# Antibody mutations against an Alcanivorax two-component hybrid sensor and regulator

Target, the two-component hybrid sensor and regulator from Alcanivorax: MQDGSLLDAELVSELQEIMGQNFQMLVESFRRDGEQRLAAMEKALKAEDKEALRRQAHSLKGSSSNLGAVRVVDVCVALELAVSNRELANVPVLLECLKQQFRQACTALQACLA

Starting antibody Fv, with heavy and light chains each numbered sequentially: VH: QVQLQESGPGLVKPSETLSLTCTVSGFYRKSLQVHWVRQAPGKGLEWLGVIGRYDVTDYNTPFTSRLTISVDTSKNQFSLKLSSVTAADTAVYYCARGAFNSLHHWGQGTLVTVSS VL: EIVLTQSPDFQSVTPKEKVTITCRASQSDGSLFHWYQQKPDQSPKLLIKHASELESGIPSRFSGSGSGTDFTLTINSLEAEDAATYYCQQYDFHTLTFGQGTKLEIK

In silico complex, binder last:
Amino acid sequence: MQDGSLLDAELVSELQEIMGQNFQMLVESFRRDGEQRLAAMEKALKAEDKEALRRQAHSLKGSSSNLGAVRVVDVCVALELAVSNRELANVPVLLECLKQQFRQACTALQACLA
Amino acid sequence: QVQLQESGPGLVKPSETLSLTCTVSGFYRKSLQVHWVRQAPGKGLEWLGVIGRYDVTDYNTPFTSRLTISVDTSKNQFSLKLSSVTAADTAVYYCARGAFNSLHHWGQGTLVTVSS
Amino acid sequence: EIVLTQSPDFQSVTPKEKVTITCRASQSDGSLFHWYQQKPDQSPKLLIKHASELESGIPSRFSGSGSGTDFTLTINSLEAEDAATYYCQQYDFHTLTFGQGTKLEIK
């Protein structure tokens, strides 16, 4: 795991410049959206709903790419691939990794507000 | 400064595919998002979809089965294809560029008429 | 899926008067709202971003306010050139939604 590349620094710098004081609201909206997506993935996993899992991973990949959360993007790609390849034994581990990376991304984004 | 220009045929026959290109002048950036918006004559603005980072697309729900948005990064060109068109798809089509939440730059728009 | 409803749809107004346009979201999601102005035969133009921040070059008679589900555009002293259709807009990370529009005409 590479700790020094949690965020796409160039993208985050662009967003901070464009959004100004509203960057804080953007970060909070990202956090809430991602928490809802992760909860939906937990529910989909318990229900063995592969399409819901894939759909939620795709959506989190989209919002994370827009915020420069590159590690979250990587795990979302891996999770989508595991579902497509029917490697479902890996999904619980990937989902826990995704939660960890998402929390780390949110912490890193919050630190940019300081 | 950033400029956007829509281009494509002004007339399309029913049941065929509407195909438009948006050329964006300016430098390549990972933050580039290009949206497509249309406006039927006398009506309001209707968002069609967006293509953003890593070519991730999102489409407005009524269009998910008919719409494809893509990019040719070598030409800095963004494409819209809308299949199976009807008279209801007659509109001015805009491409617009913005960071994430707002659309700062708009093209001039191009009228597409769907008629026999 | 969020629906944005503007009020009024149409208003005929006298120059120098104050005009208020409202936009209501069907759900609160904490997203920021933006306002656009579209004059006849022109592309839309960003007017107010992030609910209350005037875009560069926009006259100070325009202001925006609101949070949650209720947002307001105010024109404090209407000018003849403000005759246009106004749209509110929201983006929730996945979909972008416009209000149905409010047309202002100068009496």
């Amino acid at each position: 795991m590479q700790d020094g590349s949690l965020l796409d620094a160039e993208l985050v710098s662009e967003l901070q410049e464009i959004m100004g004081q509203n960057f804080q609201m953007l970060v909070e909206s990202f956090r809430r959206d991602g928490e809802q997506r992760l909860a939906a993935m937990e529910k989909a996993l318990k229900a063995e709903d592969k399409e819901a899992l894939r759909r939620q991973a795709h959506s989190l990949k989209g919002s994370s790419s827009n915020l420069g959360a590159v590690r979250v993007v990587d795990v979302c790609v891996a999770l989508e691939l595991a579902v497509s390849n029917r490697e479902l034994a890996n999904v619980p581990v990937l989902l826990e990794c995704l939660k960890q990376q998402f929390r780390q991304a949110c912490t890193a984004l919050q630190a940019c507000l300081a | 400064q950033v400029q956007l220009q829509e281009s494509g045929p002004g007339l399309v026959k029913p049941s065929e595919t509407l195909s438009l290109t948006c050329t964006v002048s300016g430098f390549y950036r990972k933050s580039l998002q290009v949206h497509w918006v249309r406006q039927a004559p006398g009506k309001g603005l209707e968002w069609l979809g967006v293509i953003g980072r890593y070519d991730v697309t999102d489409y407005n729900t009524p269009f998910t089965s008919r719409l494809t948005i893509s990019v040719d990064t070598s030409k800095n060109q963004f494409s819209l294809k809308l299949s199976s068109v009807t008279a209801a798809d007659t509109a001015v089509y805009y491409c617009a560029r913005g960071a994430f939440n707002s659309l700062h730059h708009w093209g001039q728009g191009t009228l597409v008429t769907v008629s026999s | 899926e969020i629906v944005l409803t503007q009020s009024p749809d149409f208003q005929s107004v006298t120059p120098k008067e104050k005009v208020t346009i409202t936009c209501r979201a069907s759900q609160s999601d904490g997203s920021l709202f933006h306002w656009y102005q579209q004059k006849p035969d022109q592309s839309p133009k960003l007017l107010i971003k992030h609910a209350s921040e005037l875009e560069s070059g926009i006259p100070s008679r325009f202001s925006g306010s609101g949070s949650g589900t209720d947002f307001t555009l105010t024109i404090n002293s209407l000018e003849a050139e403000d005759a246009a259709t106004y749209y509110c807009q929201q983006y929730d990370f996945h979909t972008l939604t416009f209000g149905q529009g409010t047309k202002l005409e100068i009496k």

Every structure and binding outcome described here was computationally predicted, not measured.

## The light-chain loops and heavy CDR-H1 to CDR-H3

The first candidate combined H to L at heavy position 104 with D to Y at light position 29. The histidine had no persistent target contact, and the aspartate only grazed target R32. The modelled interaction was essentially unchanged, so the starting design remained the current lead. Heavy L104 found no steady partner and light Y29 merely brushed target S29 and D33, suggesting that both were too peripheral to matter much.

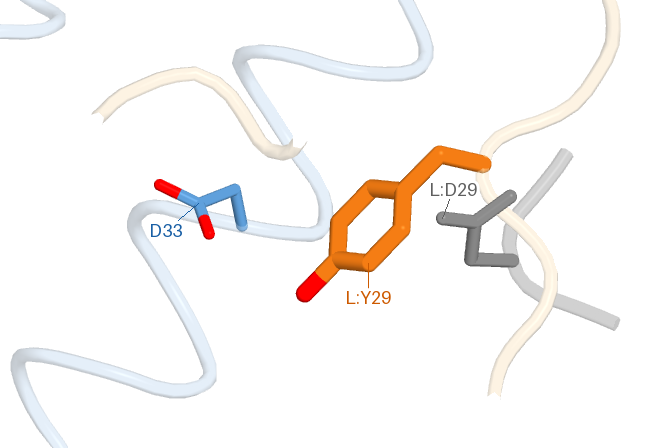
D to Y at light position 29 is shown near target D33, with the old side chain gray, the new one orange and the target residue blue. Each close-up shows one of several predicted models, with close polar atoms joined by dashes; the text goes by what most predictions agree on, which may be fewer bonds.

Next came F to I at light position 93, in CDR-L3, where the ring lay against target L26, S29, F30, S63 and L67. This candidate was expected to bind about as well as the current lead and was not kept. Isoleucine contacted target L26, F30, D33 and S63, so a branched hydrophobic side chain apparently could stand in for the aromatic one.

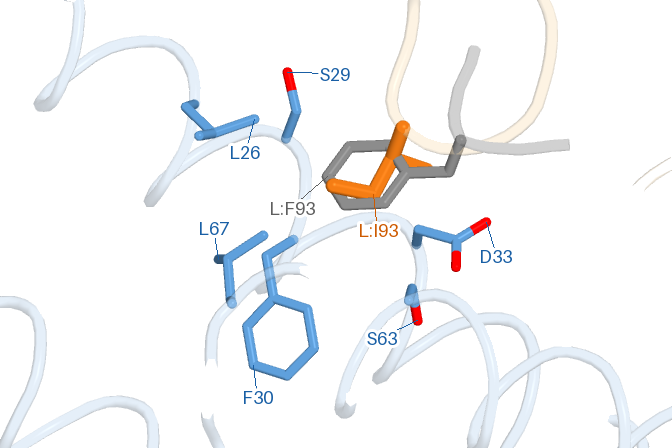
F to I at light position 93 is shown with target L26, S29, F30, D33, S63 and L67.

R to K at heavy position 53 was paired with L to I at light position 32. The original residues rested on target L11 and M25, respectively. Predicted binding stayed level, and the pair was dropped. Heavy K53 still met target L11, while light I32 only skimmed target L26. Both mutations preserved side-chain character, which probably explained the small effect.

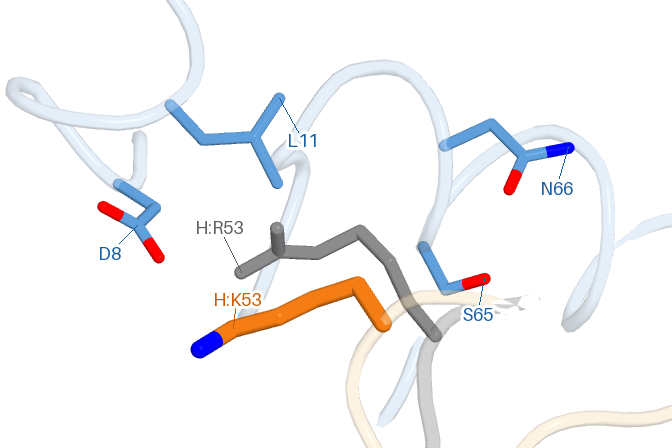
R to K at heavy position 53 is shown with target D8, L11, S65 and N66.

In CDR-H1, R to Y at heavy position 29 replaced an arginine that leaned on target E14. The modelled interaction got weaker. Tyrosine reached target E14 and I18, but the antibody shifted, losing hydrogen bonds from heavy S31 to target E14 and from heavy Q33 to target N66. Light H50 also left target M19. Accommodating the rigid ring may have cost more than its packing returned.

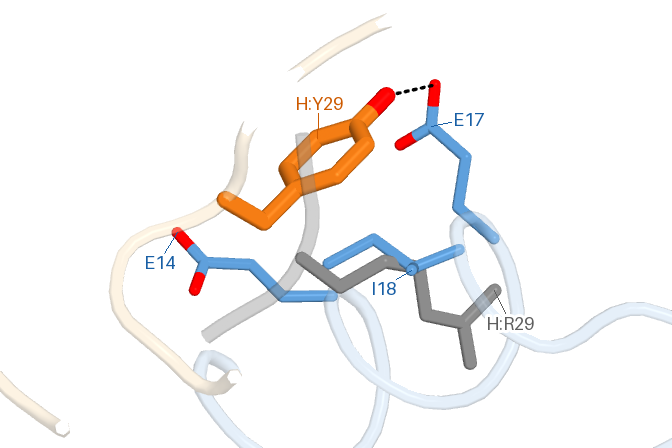
R to Y at heavy position 29 is shown with target E14, E17 and I18, the old binder overlaid on the new pose.

Another candidate joined A to V at heavy position 99 with D to Y at light position 29. The alanine sat against target I18, and the aspartate lay at the fringe of target R32. No real change in binding was predicted, and neither mutation was retained. Valine kept the contact with target I18, and tyrosine again only brushed target S29 and D33. The added bulk seemed to find little new surface.

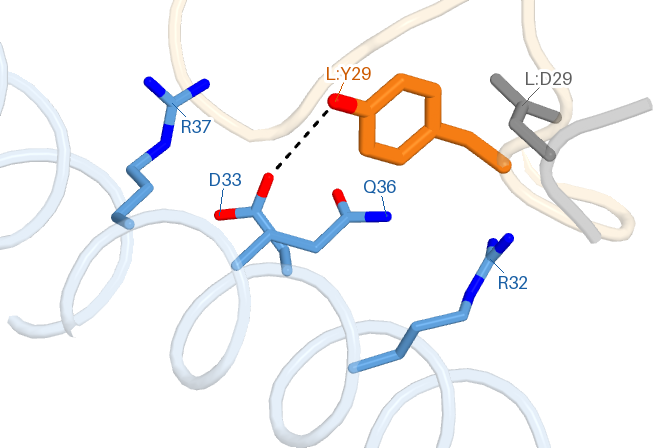
D to Y at light position 29 is shown with target R32, D33, Q36 and R37.

## CDR-H1, CDR-H2 and light position 32

S to R at heavy position 31 was tested with L to Y at light position 32. The serine had hydrogen-bonded to target E14, and the leucine had touched target M25. The result was expected to be a weaker binder and was discarded. The antibody could not be placed reliably on the target, so no contacts were available to explain why.

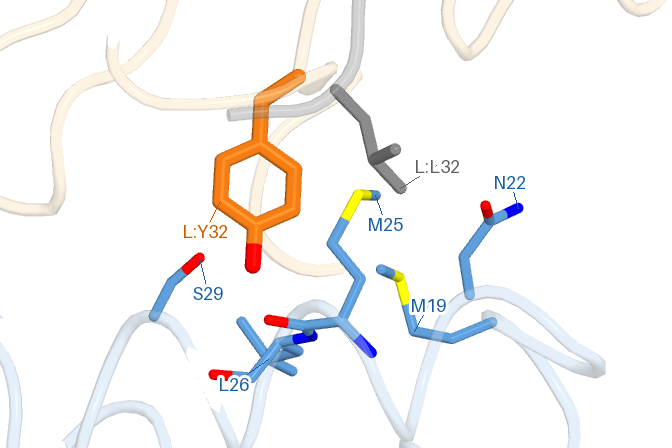
L to Y at light position 32 is shown with target M19, N22, M25, L26 and S29.

L to Y at light position 32 was then made alone, again replacing the leucine beside target M25. The modelled interaction held steady, and the current lead stayed. Tyrosine lay against target L26 and hydrogen-bonded to its backbone, while light F93 lost target L67. Further hydrogen bonds appeared elsewhere without a net benefit, perhaps because polar groups must give up water to form them.

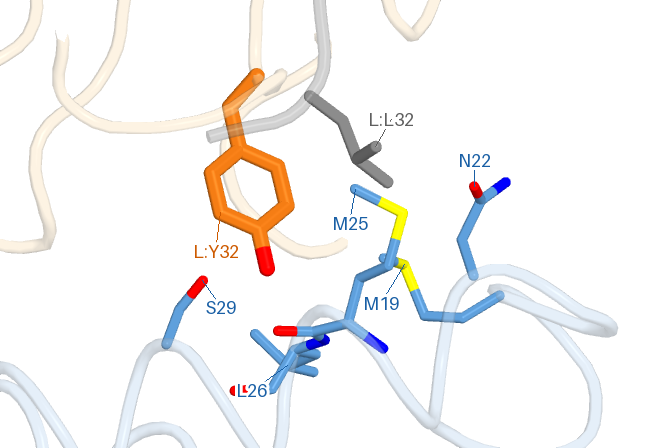
The single mutation L to Y at light position 32 is shown with target M19, N22, M25, L26 and S29.

S to R at heavy position 31 was next combined with R to Y at heavy position 53. These replaced the serine bonded to target E14 and the arginine resting on target L11. This candidate was expected to be a stronger binder and became the current lead. Heavy R31 formed salt bridges with target D8 and E10, while heavy K30 lost its bridge to that aspartate. Heavy Y53 covered target L11, and nearby heavy Y54 and V56 gained packing against target V70 and K61, respectively.

A positive charge plausibly suited the acidic patch, and a ring the leucine, but neither mutation was isolated. Since heavy R31 had also appeared in a candidate with weaker predicted binding, its effect may have depended on the accompanying mutation.

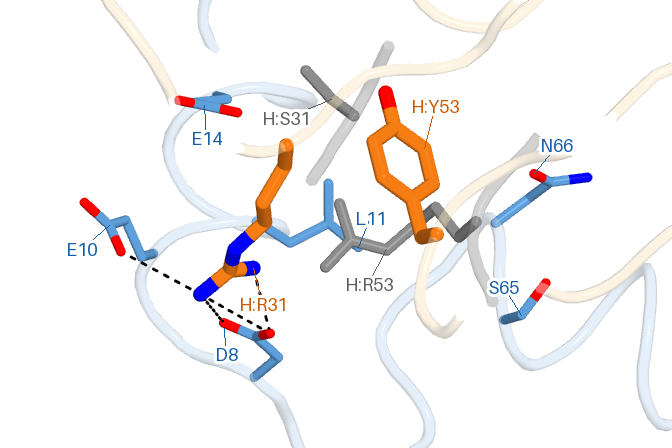
R to Y at heavy position 53 and S to R at heavy position 31 are shown with target D8, E10, L11, E14, S65 and N66.

## CDR-H3 and target N66

F to I at heavy position 100 exchanged a ring that contacted target L15, L26 and N66. Predicted binding was comparable to that of the current lead, which kept its phenylalanine. Isoleucine held on to target L15 and N66 but not L26, and presumably supplied enough nonpolar surface despite its smaller size.

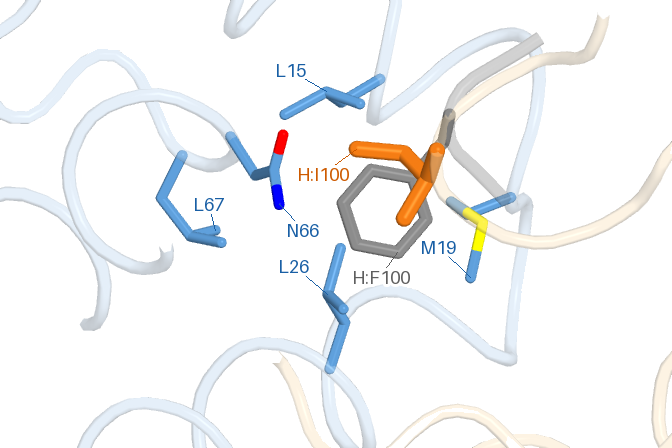
F to I at heavy position 100 is shown with target L15, M19, L26, N66 and L67.

The neighboring mutation, N to F at heavy position 101, altered a residue with no lasting target contact. The modelled interaction got stronger, and the mutation was carried forward. The new ring settled against target N66, although light Y91 lost its hydrogen bond to that residue and heavy R29 lost its packing and salt bridge with target E14. Burying more surface around the target asparagine probably outweighed those losses.

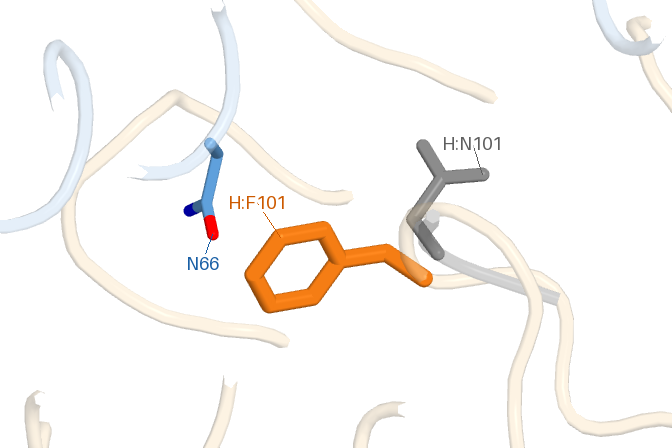
N to F at heavy position 101 is shown with target N66.

## CDR-L3 and the other light-chain loops

F to D at light position 93 replaced a ring that then lay across target L26, S29, F30, D33 and S63, with a backbone hydrogen bond to target R37. The candidate was expected to be a far weaker binder. Aspartate formed a salt bridge with target R37 but reproduced none of the packing, and heavy A99 also lost target I18. Given that isoleucine had been tolerated, the likely cause was a short, charged group where the target favored hydrophobic bulk.

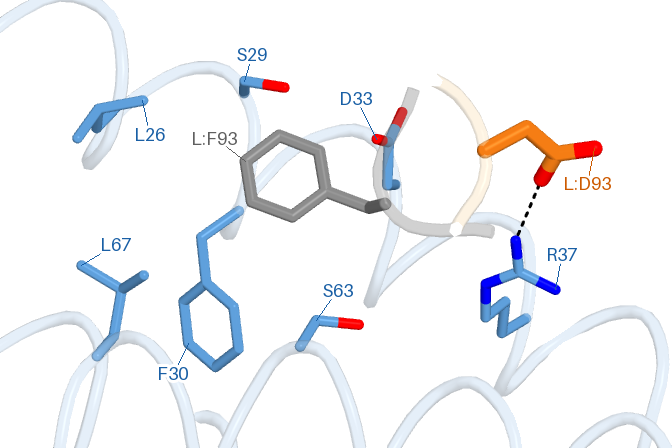
F to D at light position 93 is shown with target L26, S29, F30, D33, R37, S63 and L67.

G to L at light position 30 accompanied H to D at light position 94. The glycine had no regular target partner, whereas the histidine hydrogen-bonded to target S59. Together the mutations made the modelled interaction weaker. Leucine made only glancing contact with target S29, as did aspartate with target R37. The bond to target S59 disappeared, along with those from heavy D58 to target H58 and light E53 to target N22. These losses may have mattered, but neither mutation could be blamed alone.

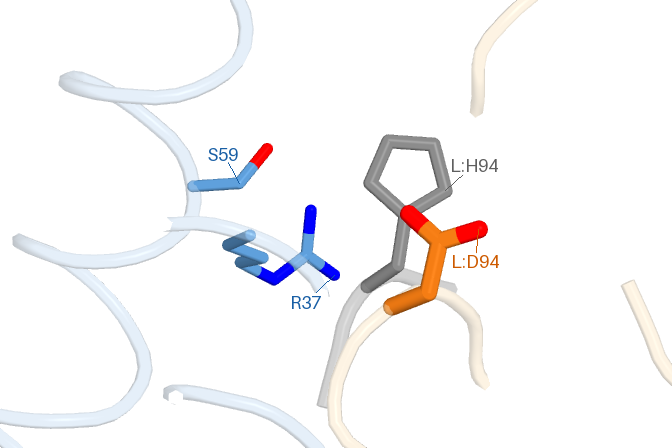
H to D at light position 94 is shown with target R37 and S59.

E to T at light position 53 and H to N at light position 94 changed residues that hydrogen-bonded to target N22 and S59, respectively. Expected binding was much the same, and the current lead was retained. Threonine scarcely reached target N22, suggesting that the glutamate's bond was dispensable here. Asparagine preserved the bond to target S59, consistent with its amide substituting for a histidine ring nitrogen.

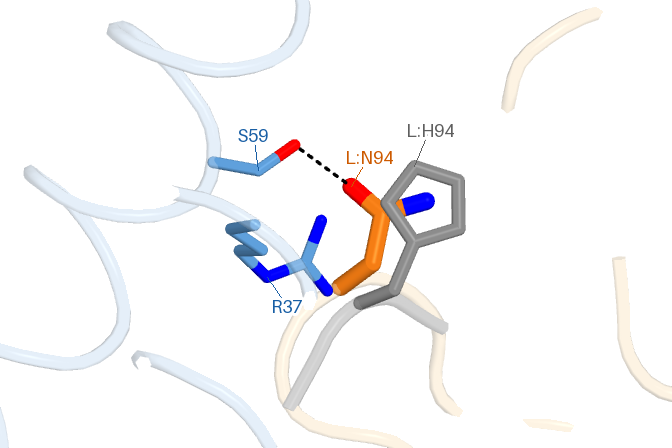
H to N at light position 94 is shown with target R37 and S59.

## CDR-H3 and target L15, I18 and L26

A to V at heavy position 99 was tested singly, at the alanine that touched target I18. The modelled interaction became neither stronger nor weaker, so alanine stayed. Valine met the same isoleucine, while heavy R29 regained a salt bridge to target E14 and heavy Q33 lost its bond to target N66. Either small nonpolar side chain appeared adequate.

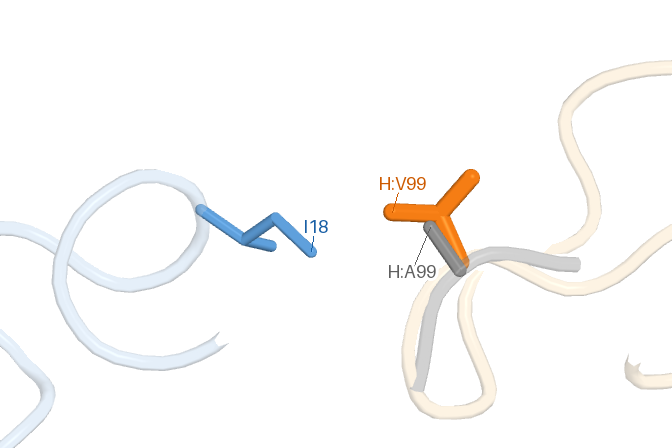
A to V at heavy position 99 is shown with target I18.

F to I at heavy position 100 was combined with H to N at light position 94. In the current lead, the phenylalanine contacted target L15, L26, N66 and L67, and the histidine bonded to target S59. This was expected to be an equivalent binder and was not adopted. Isoleucine kept all but target L67, and asparagine touched target S59 without a hydrogen bond. A restored bond from light Y91 to target N66 may have compensated.

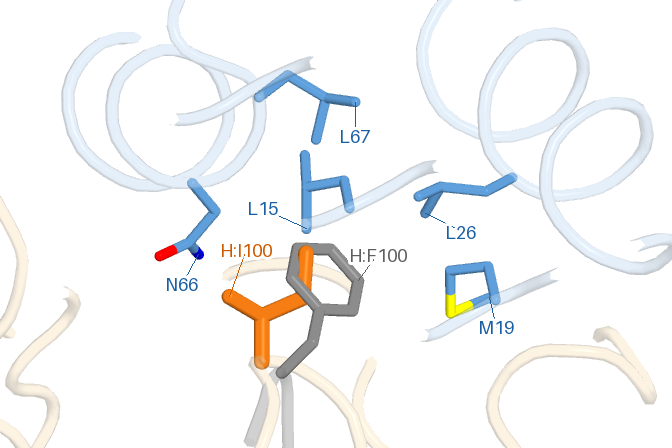
F to I at heavy position 100 is shown among target L15, M19, L26, N66 and L67.

F to I at heavy position 100 was also made by itself, now beside heavy F101, replacing the ring on target L15, L26, N66 and L67. Predicted binding hardly moved, and the current lead stood. Isoleucine lay against target L15, M19 and L26. This hydrophobic patch seemed to accept more than one shape and packing arrangement.

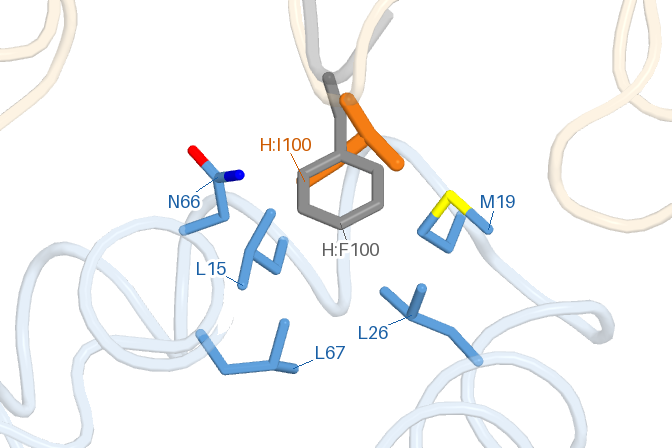
The single mutation F to I at heavy position 100 is shown with target L15, M19, L26, N66 and L67.

## CDR-L1, CDR-H2 and the base of CDR-H3

G to D at light position 30 added a side chain where there had been no stable target contact. The modelled interaction got stronger, making this candidate the current lead. Aspartate itself only grazed target M25, which did not explain the gain. Elsewhere, heavy F100 picked up target M19 and light H50 gained a hydrogen bond to target N22. Replacing a flexible glycine may have steadied CDR-L1, although leucine here had been part of a pair that weakened predicted binding.

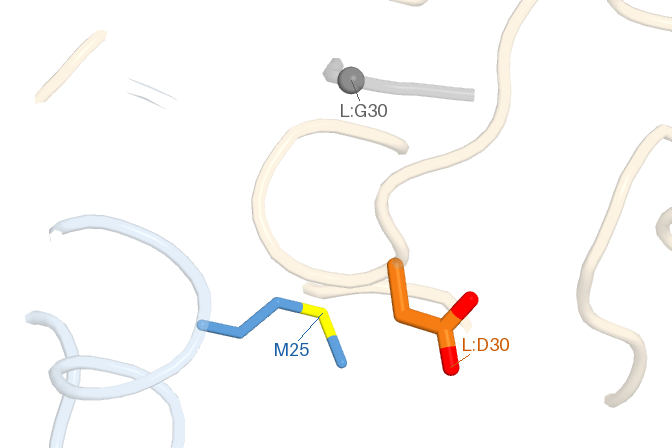
G to D at light position 30 is shown with target M25, the old binder overlaid on the new pose.

Y to F at heavy position 53 was paired with R to S at heavy position 97. The tyrosine rested on target L11 and N66, and the arginine made no consistent target contact. A weaker binder was predicted, and the pair was rejected. Phenylalanine kept the same partners, serine had none, and light D29 lost target M25. Contacts at the mutated sites offered no explanation. The arginine may have supported the base of CDR-H3, but a role for the tyrosine hydroxyl could not be excluded.

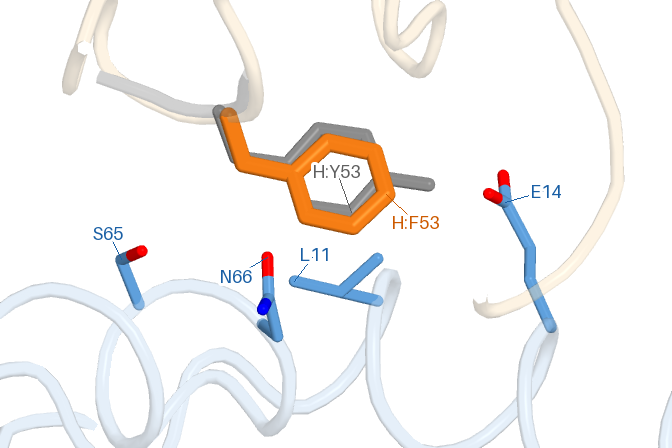
Y to F at heavy position 53 is shown with target L11, E14, S65 and N66.

## The whole interface

The best design carried S to R at heavy position 31, R to Y at heavy position 53, N to F at heavy position 101 and G to D at light position 30. It was expected to be a far stronger binder than the starting antibody, and its interface was predicted with confidence.

Final sequence: VH: QVQLQESGPGLVKPSETLSLTCTVSGFYRKRLQVHWVRQAPGKGLEWLGVIGYYDVTDYNTPFTSRLTISVDTSKNQFSLKLSSVTAADTAVYYCARGAFFSLHHWGQGTLVTVSS VL: EIVLTQSPDFQSVTPKEKVTITCRASQSDDSLFHWYQQKPDQSPKLLIKHASELESGIPSRFSGSGSGTDFTLTINSLEAEDAATYYCQQYDFHTLTFGQGTKLEIK

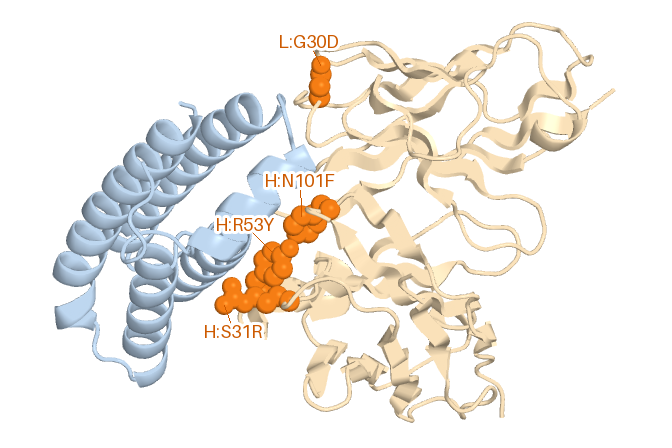
The final complex is shown with the target pale blue, the binder pale orange and the side chains that differ from the start as orange spheres.

Overall, the predictions favored hydrophobic packing bordered by polar contacts. Light F93 covered target L26 and F30, and heavy F100 covered target L15, M19, L26 and L67, with isoleucine tolerated at either position. They favored phenylalanine over asparagine at heavy position 101, against target N66, while alanine or valine at heavy position 99 sufficed for target I18. Near target D8, E10 and L11, they favored basic heavy R31 together with aromatic heavy Y53, alongside heavy K30 and Y54. On the light chain, they preferred aspartate to glycine at position 30, and H50 supplied a hydrogen bond to target N22.

The predictions most strongly disfavored aspartate at light position 93, even though it formed a salt bridge. They also argued against tyrosine at heavy position 29 and against the pairs heavy R31 with light Y32, light L30 with light D94, and heavy F53 with heavy S97.